# Edits to a minibinder against a Thalassobium oxidoreductase

Target, a putative membrane-associated oxidoreductase from Thalassobium sp. R2A62, or possibly one domain of it: MSDAGTPDRITVGDGVVPEAATPDCEIRASLIRALLLDPDSPLHDKGLRLRGAWITGILDLQGSQYDQDITLSNCRIFEPMLMINARLRGLHLSSCHARGISANNAQFVGSLYLRSGTMVEGEISTRQCSYLWRSANL

Starting minibinder: GIKNFNPIKKDIIELLKEAKKKGITDDDKKPTLPDHKNYEAKYVKDEDGNILLKIRDLDDPDGEYEIFMLDDDDEDSLVIVGSN

Predicted starting complex, target first:
């Protein structure tokens, strides 16, 4: 994995929003966390760019730091994404089906982007977040 | 936070689209979410003149505003840009 030169975007399955958890599109959130946080991670310099995944388990980035963008496209995310107290660049969800976003006290260099018909079933909470590109003048 | 985002996502987008098209006047500062009267909404502008929509759950006395703007590149997209 680390020696192969990971492409800019990782596409799994057919690259469309998956209808079922098949072996070619199912990805555990704990693997995603490992890819984001492991200092020897094979991810491209542009960050994690993942398309077509059926993501299982809680994506738990609480208290962590990741300096590149996280981009999920055409993904089904079946548990909340937790970014409480995290230090992140930007989270981009495009055409995703997600189950909640908790980012209280997080710091973003960018923002949270809900694009191309992304749905979030459940709670969105960004209490006391800071967004460095936007001054605290809001 | 907003506990039930999907039911109001379309309303947020339409309120922001209307404000972008017509501008904001003093009479239009507090739009309503007609089927979701437990939410308070306010238009605000940032330093750059972008129109933002602040939404708070009135049933949560400790609740804070979530703040949204349109994504310039996709008219059915939202950017979450603040909470306070």
């Amino acid at each position: 994995m680390s020696d192969a030169g990971t492409p800019d975007r990782i596409t799994v399955g057919d690259g469309v929003v998956p209808e079922a958890a098949t072996p070619d599109c199912e990805i555990r959130a704990s693997l995603i966390r490992a890819l984001l946080l492991d200092p020897d991670s094979p991810l491209h310099d542009k960050g994690l760019r993942l398309r077509g995944a059926w993501i299982t388990g809680i994506l738990d980035l609480q208290g962590s730091q990741y300096d590149q963008d996280i981009t999920l496209s055409n993904c089904r995310i079946f548990e909340p994404m937790l970014m409480i107290n995290a230090r992140l660049r930007g989270l981009h969800l495009s055409s995703c089906h997600a189950r909640g976003i908790s980012a209280n006290n997080a710091q973003f260099v960018g923002s949270l982007y809900l694009r191309s018909g992304t749905m979030v079933e459940g709670e969105i909470s960004t209490r006391q977040c800071s967004y460095l590109w936007r001054s605290a003048n809001l | 936070g907003i506990k039930n985002f999907n039911p109001i996502k379309k309303d947020i987008i339409e309120l922001l689209k209307e404000a972008k098209k017509k501008g904001i006047t003093d009479d239009d500062k507090k739009p309503t979410l007609p089927d979701h009267k437990n939410y308070e909404a306010k238009y605000v502008k940032d330093e750059d003149g972008n129109i933002l929509l602040k939404i708070r759950d009135l049933d949560d006395p400790d609740g804070e505003y979530e703040i949204f703007m349109l994504d310039d590149d996709d008219e059915d997209s939202l950017v979450i840009v603040g909470s306070n």

The site comprised the target's strands and loops from Ser111 to Tyr131, along with the segment around the helical Arg134 and Asn137. Below, residues numbered above 110 belong to the target, and those up to 84 to the binder.

In the starting design, the binder's fourth strand made backbone hydrogen bonds with target Leu112 and Leu114, and its N-terminal loop did the same with Ile124. Binder Phe5 and Ile80 lay against nonpolar side chains, while Asp46 and Asp71 paired with target Arg134 and Arg115, respectively. All structures and outcomes here were computational predictions, and none was checked by experiment.

## M69E

With M69E, predicted binding to the target rose. Met69, on the binder's third strand, had only grazed target Arg134, whereas glutamate formed a salt bridge with it. A carboxylate complements the positive guanidinium group, which probably explained the gain, although binder Asp46 lost its close fit against the same arginine. This mutant became the running best.

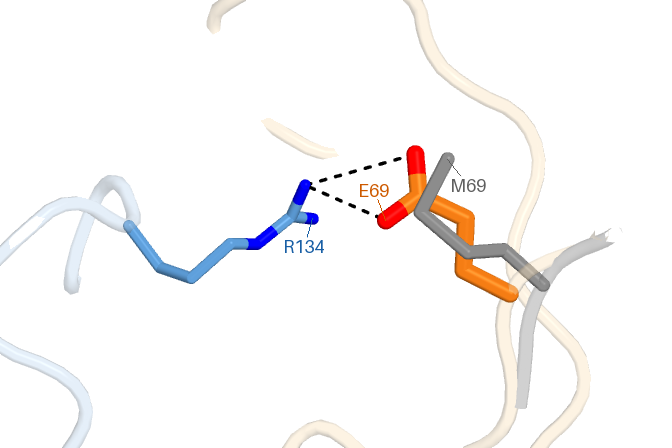
M69E beside target Arg134, with the old side chain gray, the new one orange and the target's residues blue. Only one of the repeated predictions is pictured each time, with dashes for its possible hydrogen bonds; the text follows the consensus of the predictions, so the two can differ.

## N6I, I80L and G82I

The affinity of the N6I, I80L and G82I mutant was estimated to be far lower than that of the running best, and the complex could not be modelled reliably. Asn6, in the first helix, had hydrogen-bonded to the backbone of target Val120, which an isoleucine side chain cannot do. On the fourth strand, Ile80 had touched Leu112, Leu114 and Ile124, and Gly82 had bonded to Tyr131. Bulk at position 82 may have crowded the strand, but the edits could not be separated. None was kept.

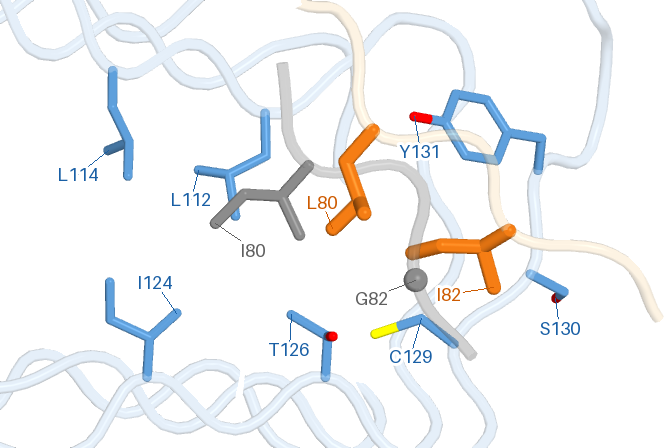
I80L and G82I with target Leu112, Leu114, Ile124, Thr126 and Tyr131.

## K3Q, K45V and E47Q

Together, K3Q, K45V and E47Q came out level with the running best in the prediction. In the N-terminal loop, Gln3 replaced a salt bridge to target Glu123 with a backbone hydrogen bond. Position 45 remained peripheral. Gln47 gave up the glutamate's hydrogen bonds to Ser135 and Asn137 and rested against Ala136. These polar contacts seemed dispensable or were offset, and the running best was unchanged.

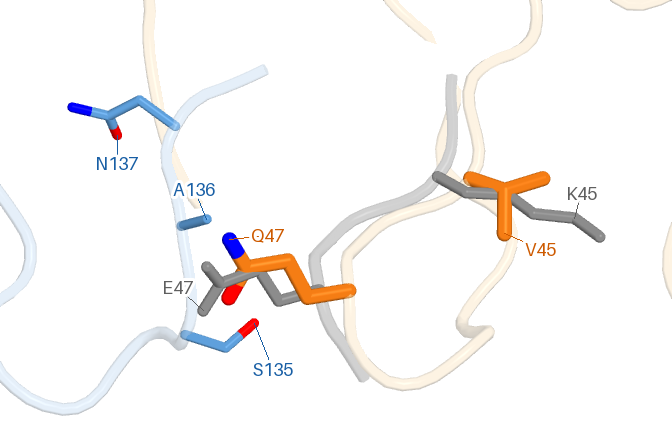
E47Q and K45V near target Ser135, Ala136 and Asn137.

## E47I and I80A

Set against the running best, the E47I and I80A mutant was computed to bind less well, with no dependable placement on the target. Isoleucine could not supply the side-chain hydrogen bonds of loop residue Glu47, and alanine was probably too short to cover target Leu112, Leu114 and Ile124. Since the preceding mutant had tolerated losing those hydrogen bonds, the missing bulk at position 80 was the likelier cause. Both edits were dropped.

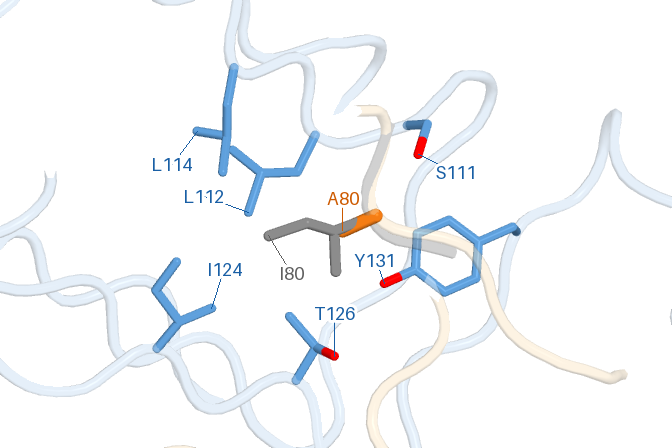
I80A among target Leu112, Leu114, Ile124, Thr126 and Tyr131.

## N6E, I80L and S83N

With N6E, I80L and S83N made, the binder was expected to bind better. Glu6 retained the hydrogen bond to the backbone of target Val120, added a main-chain pairing with it and lay against Met119 and Glu121. Leu80 stayed on Leu112 but shifted toward Thr126 and Tyr131. Near the strand's end, Asn83 lost the serine's bonds to Thr126 and Gln128.

Additional backbone pairing, also seen at binder residues 3 and 5, may have helped, though no single edit could be credited. I80L by itself evidently did not account for the earlier loss with N6I and G82I. All three edits were carried forward.

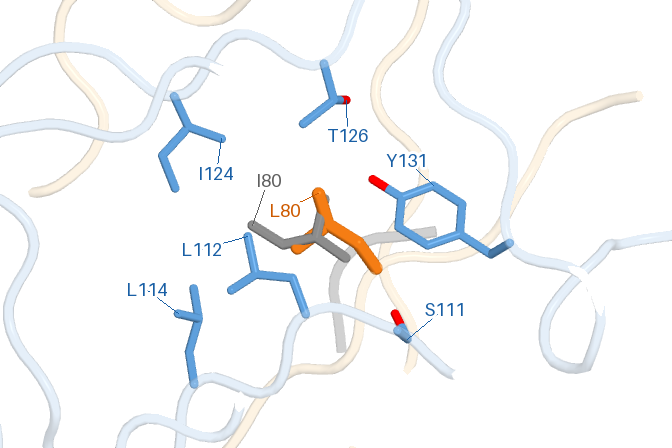
I80L with target Ser111, Leu112, Leu114, Ile124, Thr126 and Tyr131.

## F5M

Given F5M, modelled binding dropped sharply, and the binder's position became uncertain. Phe5 had reached from the N-terminal loop to target Leu114, Val120 and Ile124. Methionine is also hydrophobic, but its flexible chain probably could not replace a broad, rigid ring across this patch. Phenylalanine was retained.

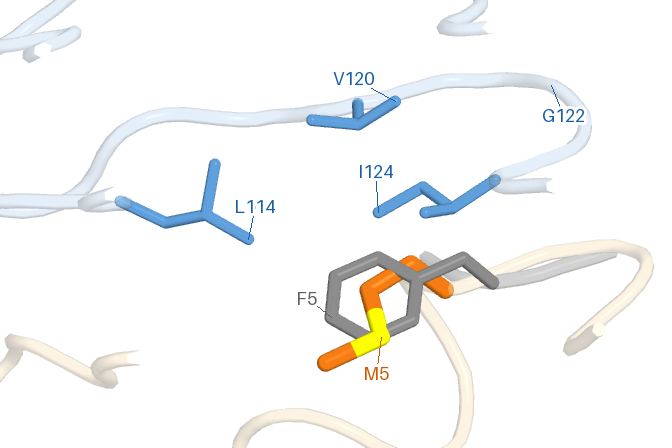
F5M with target Leu114, Val120, Gly122 and Ile124.

## V44A, E47S and S77G

The affinity of the V44A, E47S and S77G mutant was estimated to be higher than that of the running best. Each smaller residue made less contact: Ala44 with target Leu138, Ser47 with Asn137, and Gly77 with Arg115 and Ser116. Binder Asp74, meanwhile, settled against Arg115. Glycine may have let the loop before the fourth strand adjust, but the contacts did not clearly explain the gain. The three edits were adopted.

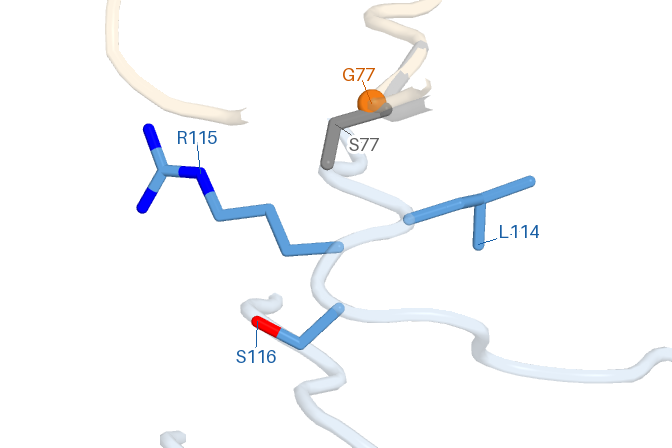
S77G beside target Leu114, Arg115 and Ser116.

## I2H, S47Q and N84L

The combination of I2H, S47Q and N84L was predicted to fall far behind the running best and gave no trustworthy complex. Ile2 had paired through its backbone with target Ile124, while Ser47 and the C-terminal Asn84 had only skimmed the region around Asn137. Glutamine at 47 had been tolerated in an earlier mutant, casting some suspicion on the two terminal edits, but the cause remained unresolved. The set was discarded.

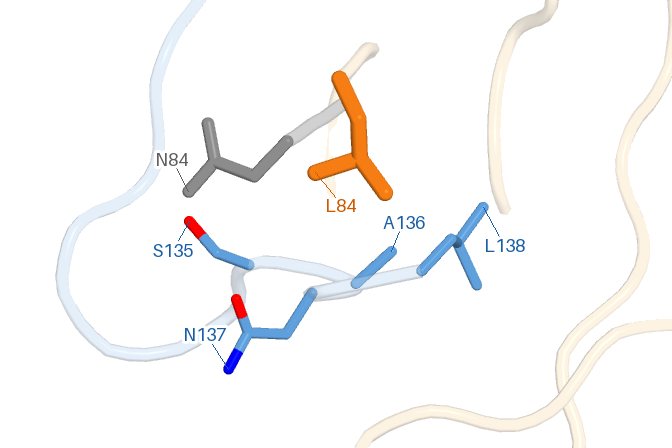
N84L near target Ser135, Ala136, Asn137 and Leu138, with the mutant laid onto the earlier design's pose.

## A44V, K54W and E64L

Compared with the running best, the A44V, K54W and E64L mutant showed inferior computed binding. Neither Val44 nor Trp54 held a lasting contact, although Lys54, on the second strand, had touched target Leu138. Leu64 remained against Arg127 but lost the glutamate's hydrogen bond to the Gln128 backbone. The added hydrophobic bulk apparently found no surface to bury, and the edits were not kept.

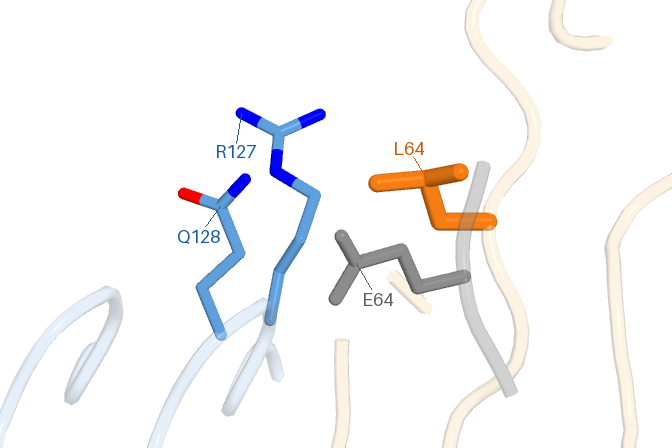
E64L beside target Arg127 and Gln128.

## K37S and E66I

With K37S and E66I, the binder was predicted to bind the target better. Loop position 37 made no persistent contact in either form. On the third strand, Ile66 gave up the glutamate's hydrogen bonds to target Thr126 and lightly touched Ile124, while binder Asp62 gained a bond to Arg127. Removing a charge beside a nonpolar patch may have eased the cost of shedding water, though neither edit was tried alone. Both entered the running best.

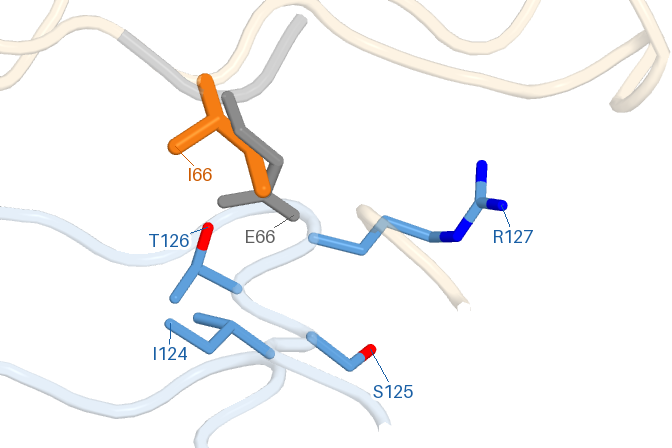
E66I with target Ile124, Ser125, Thr126 and Arg127.

## I2V and G77Q

Predicted binding, given I2V and G77Q, fell steeply. Val2 preserved the backbone pairing with target Ile124. Gln77 gained a hydrogen bond to Arg115, but binder Asp74 lost its contact with that arginine and its bonds to Ser116. The glutamine may have displaced a more useful set of interactions, although a cost from valine could not be excluded. Neither edit was retained.

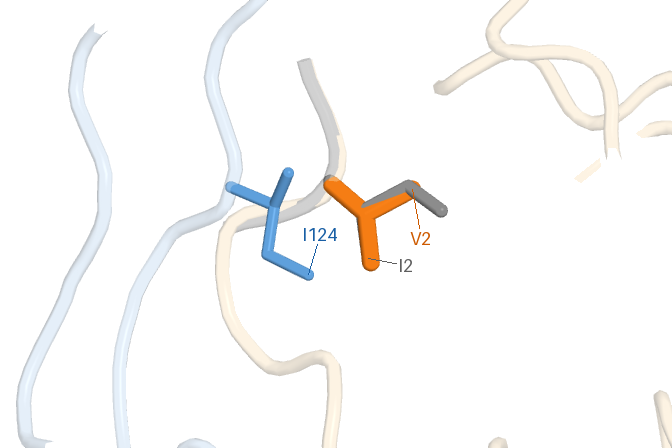
I2V beside target Ile124.

## F5T

The F5T mutant's affinity was estimated to be lower than that of the running best. Thr5 still touched target Val120 and Ile124 and added hydrogen bonds to the backbone of Gly122 and Ile124, but it no longer reached Leu114. Those bonds apparently did not compensate for the ring. As with methionine, the result pointed to a need for broad nonpolar coverage, and Phe5 stayed.

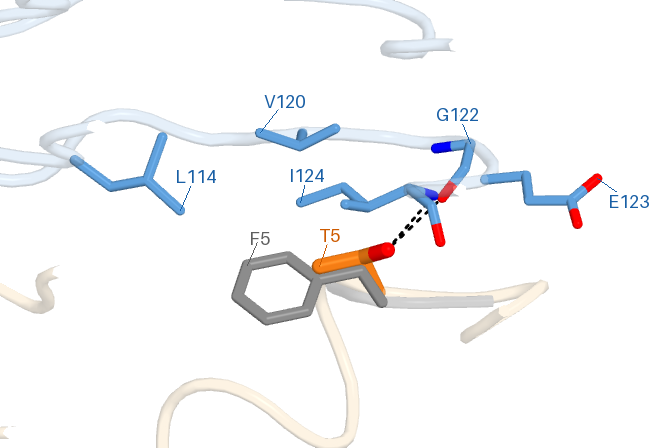
F5T with target Leu114, Val120, Gly122, Glu123 and Ile124.

## E69F

In the prediction, E69F came out behind the running best. Phenylalanine lay against target Arg134 but could not maintain the salt bridge. Although aromatic rings can interact favorably with arginine, glutamate had now outperformed both methionine and phenylalanine here, suggesting that charge mattered more than contact area. Glu69 was kept.

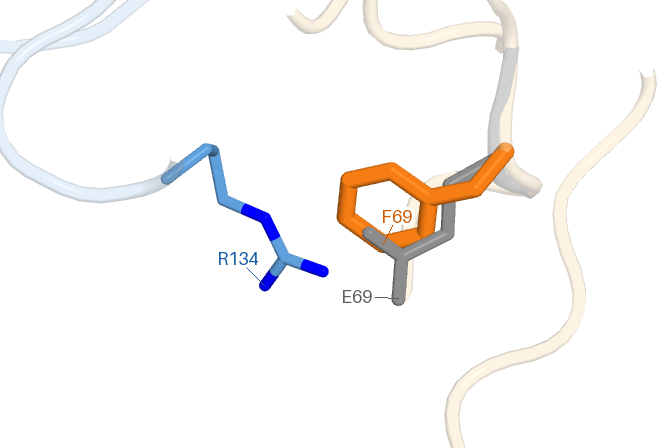
E69F beside target Arg134.

## I2L

Set against the running best, the I2L mutant was computed to bind more strongly. Leu2 made the same backbone pairing with target Ile124, so the local contacts did not explain the improvement. Farther away, binder Asp46 formed a salt bridge with Arg134 and Ser47 bonded to Asn137, perhaps reflecting a small change in seating, though the same contacts had appeared with F5T. The edit was carried forward.

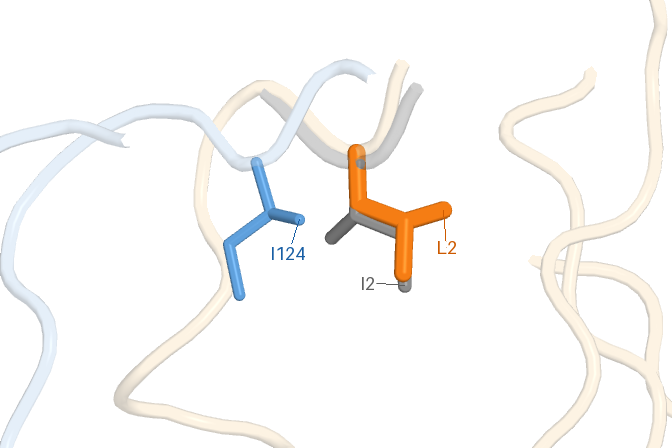
I2L beside target Ile124.

## E6Y, D62Q and E64G

With E6Y, D62Q and E64G made, the binder was expected to bind worse. Tyr6 stayed against target Met119 and Glu121 but lost the side-chain hydrogen bond to Val120. In the loop before the third strand, Gln62 lost the aspartate's salt bridge to Arg127, and Gly64 no longer held either Arg127 or Gln128. Any of these losses could have contributed, and the running best was unchanged.

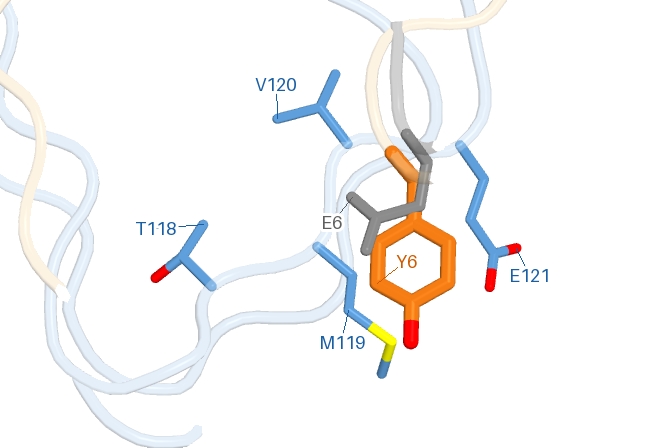
E6Y with target Thr118, Met119, Val120 and Glu121.

## N4D, D46M and D71S

Modelled binding dropped greatly with N4D, D46M and D71S. Position 4 remained at the fringe, near target Gly122. Met46, on the first strand, lost the salt bridge to Arg134, and loop residue Ser71 lost the one to Arg115. Removing acidic partners from both arginines at once was a plausible reason for so large a decline. The edits were rejected.

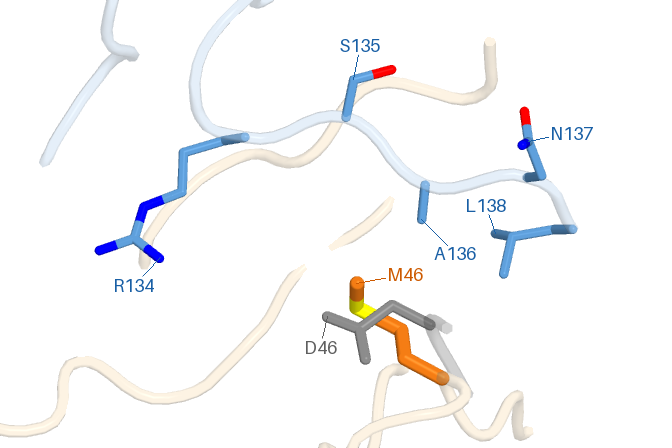
D46M near target Arg134, Ser135, Ala136, Asn137 and Leu138.

## G1R and L80N

The affinity of the G1R and L80N mutant was estimated to be far below that of the running best, and no reliable binding arrangement emerged. Gly1 had only brushed the target, whereas Leu80 had nestled against Leu112, Leu114 and Tyr131. A polar amide probably suited that surface poorly, in line with the loss seen when alanine occupied this position, although Arg1 may also have interfered. Neither edit was kept.

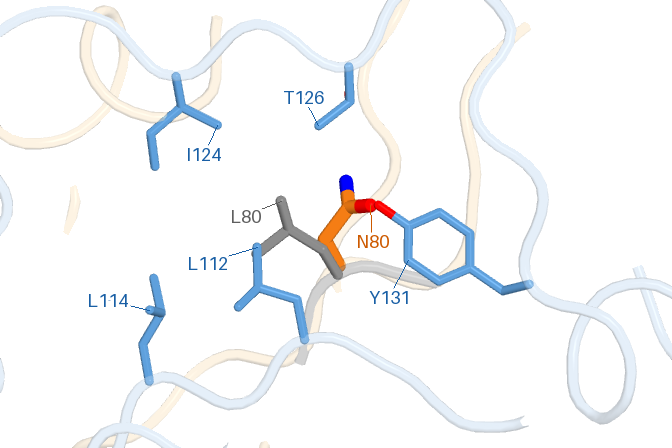
L80N with target Leu112, Leu114, Ile124, Thr126 and Tyr131, with the mutant laid onto the earlier design's pose.

## D46L and D74E

Together, D46L and D74E were predicted to trail the running best. Glu74 preserved the aspartate's contacts with target Arg115 and Ser116. Leu46 touched Ala136 but lost the salt bridge to Arg134, and neighboring Ser47 lost its bonds to Asn137. As with D46M, the missing carboxylate was a likely cause, though it was not isolated. Both edits were dropped.

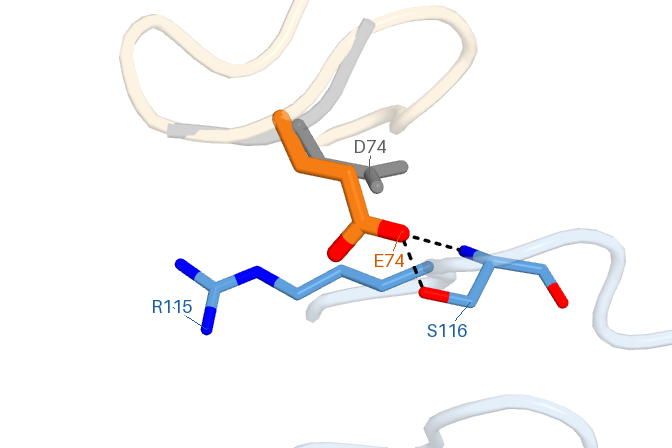
D74E beside target Arg115 and Ser116.

## The final design

The overall best was the I2L mutant, which also carried N6E, K37S, V44A, E47S, E66I, M69E, S77G, I80L and S83N. It was predicted to bind far better than the starting design, and its interface was modelled with confidence.

Final minibinder: GLKNFEPIKKDIIELLKEAKKKGITDDDKKPTLPDHSNYEAKYAKDSDGNILLKIRDLDDPDGEYIIFELDDDDEDGLVLVGNN

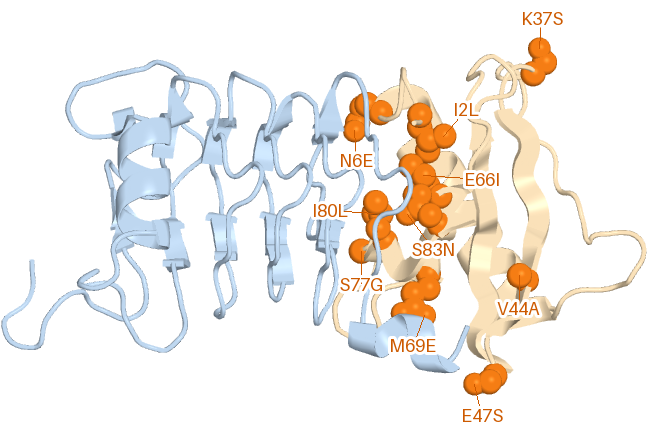
The whole final complex, with the target pale blue, the binder pale orange and the side chains that differ from the start as orange spheres.

## What the target wanted from a binder

The predictions favored backbone pairing, through binder residues 2, 5, 6, 78 and 80, around a nonpolar center. Position 5 did best with phenylalanine over target Leu114, Val120 and Ile124, and position 80 with leucine or isoleucine against Leu112 and Leu114. Leucine was preferred to isoleucine at position 2.

Around that center, the predictions favored acidic side chains facing the target's arginines: Glu69 and Asp46 for Arg134, Asp71 and Asp74 for Arg115, and Asp62 and Glu64 for Arg127. Only Glu69 was examined through single edits. Small residues at 44, 47 and 77, isoleucine at 66 and a hydrogen-bonding glutamate at 6 also featured, each introduced alongside other edits.

The changes to avoid, by these predictions, were replacing the ring at position 5, making position 80 small or polar, and stripping the arginines of their acidic partners. With less certainty, they also argued against adding bulk at glycines 77 and 82.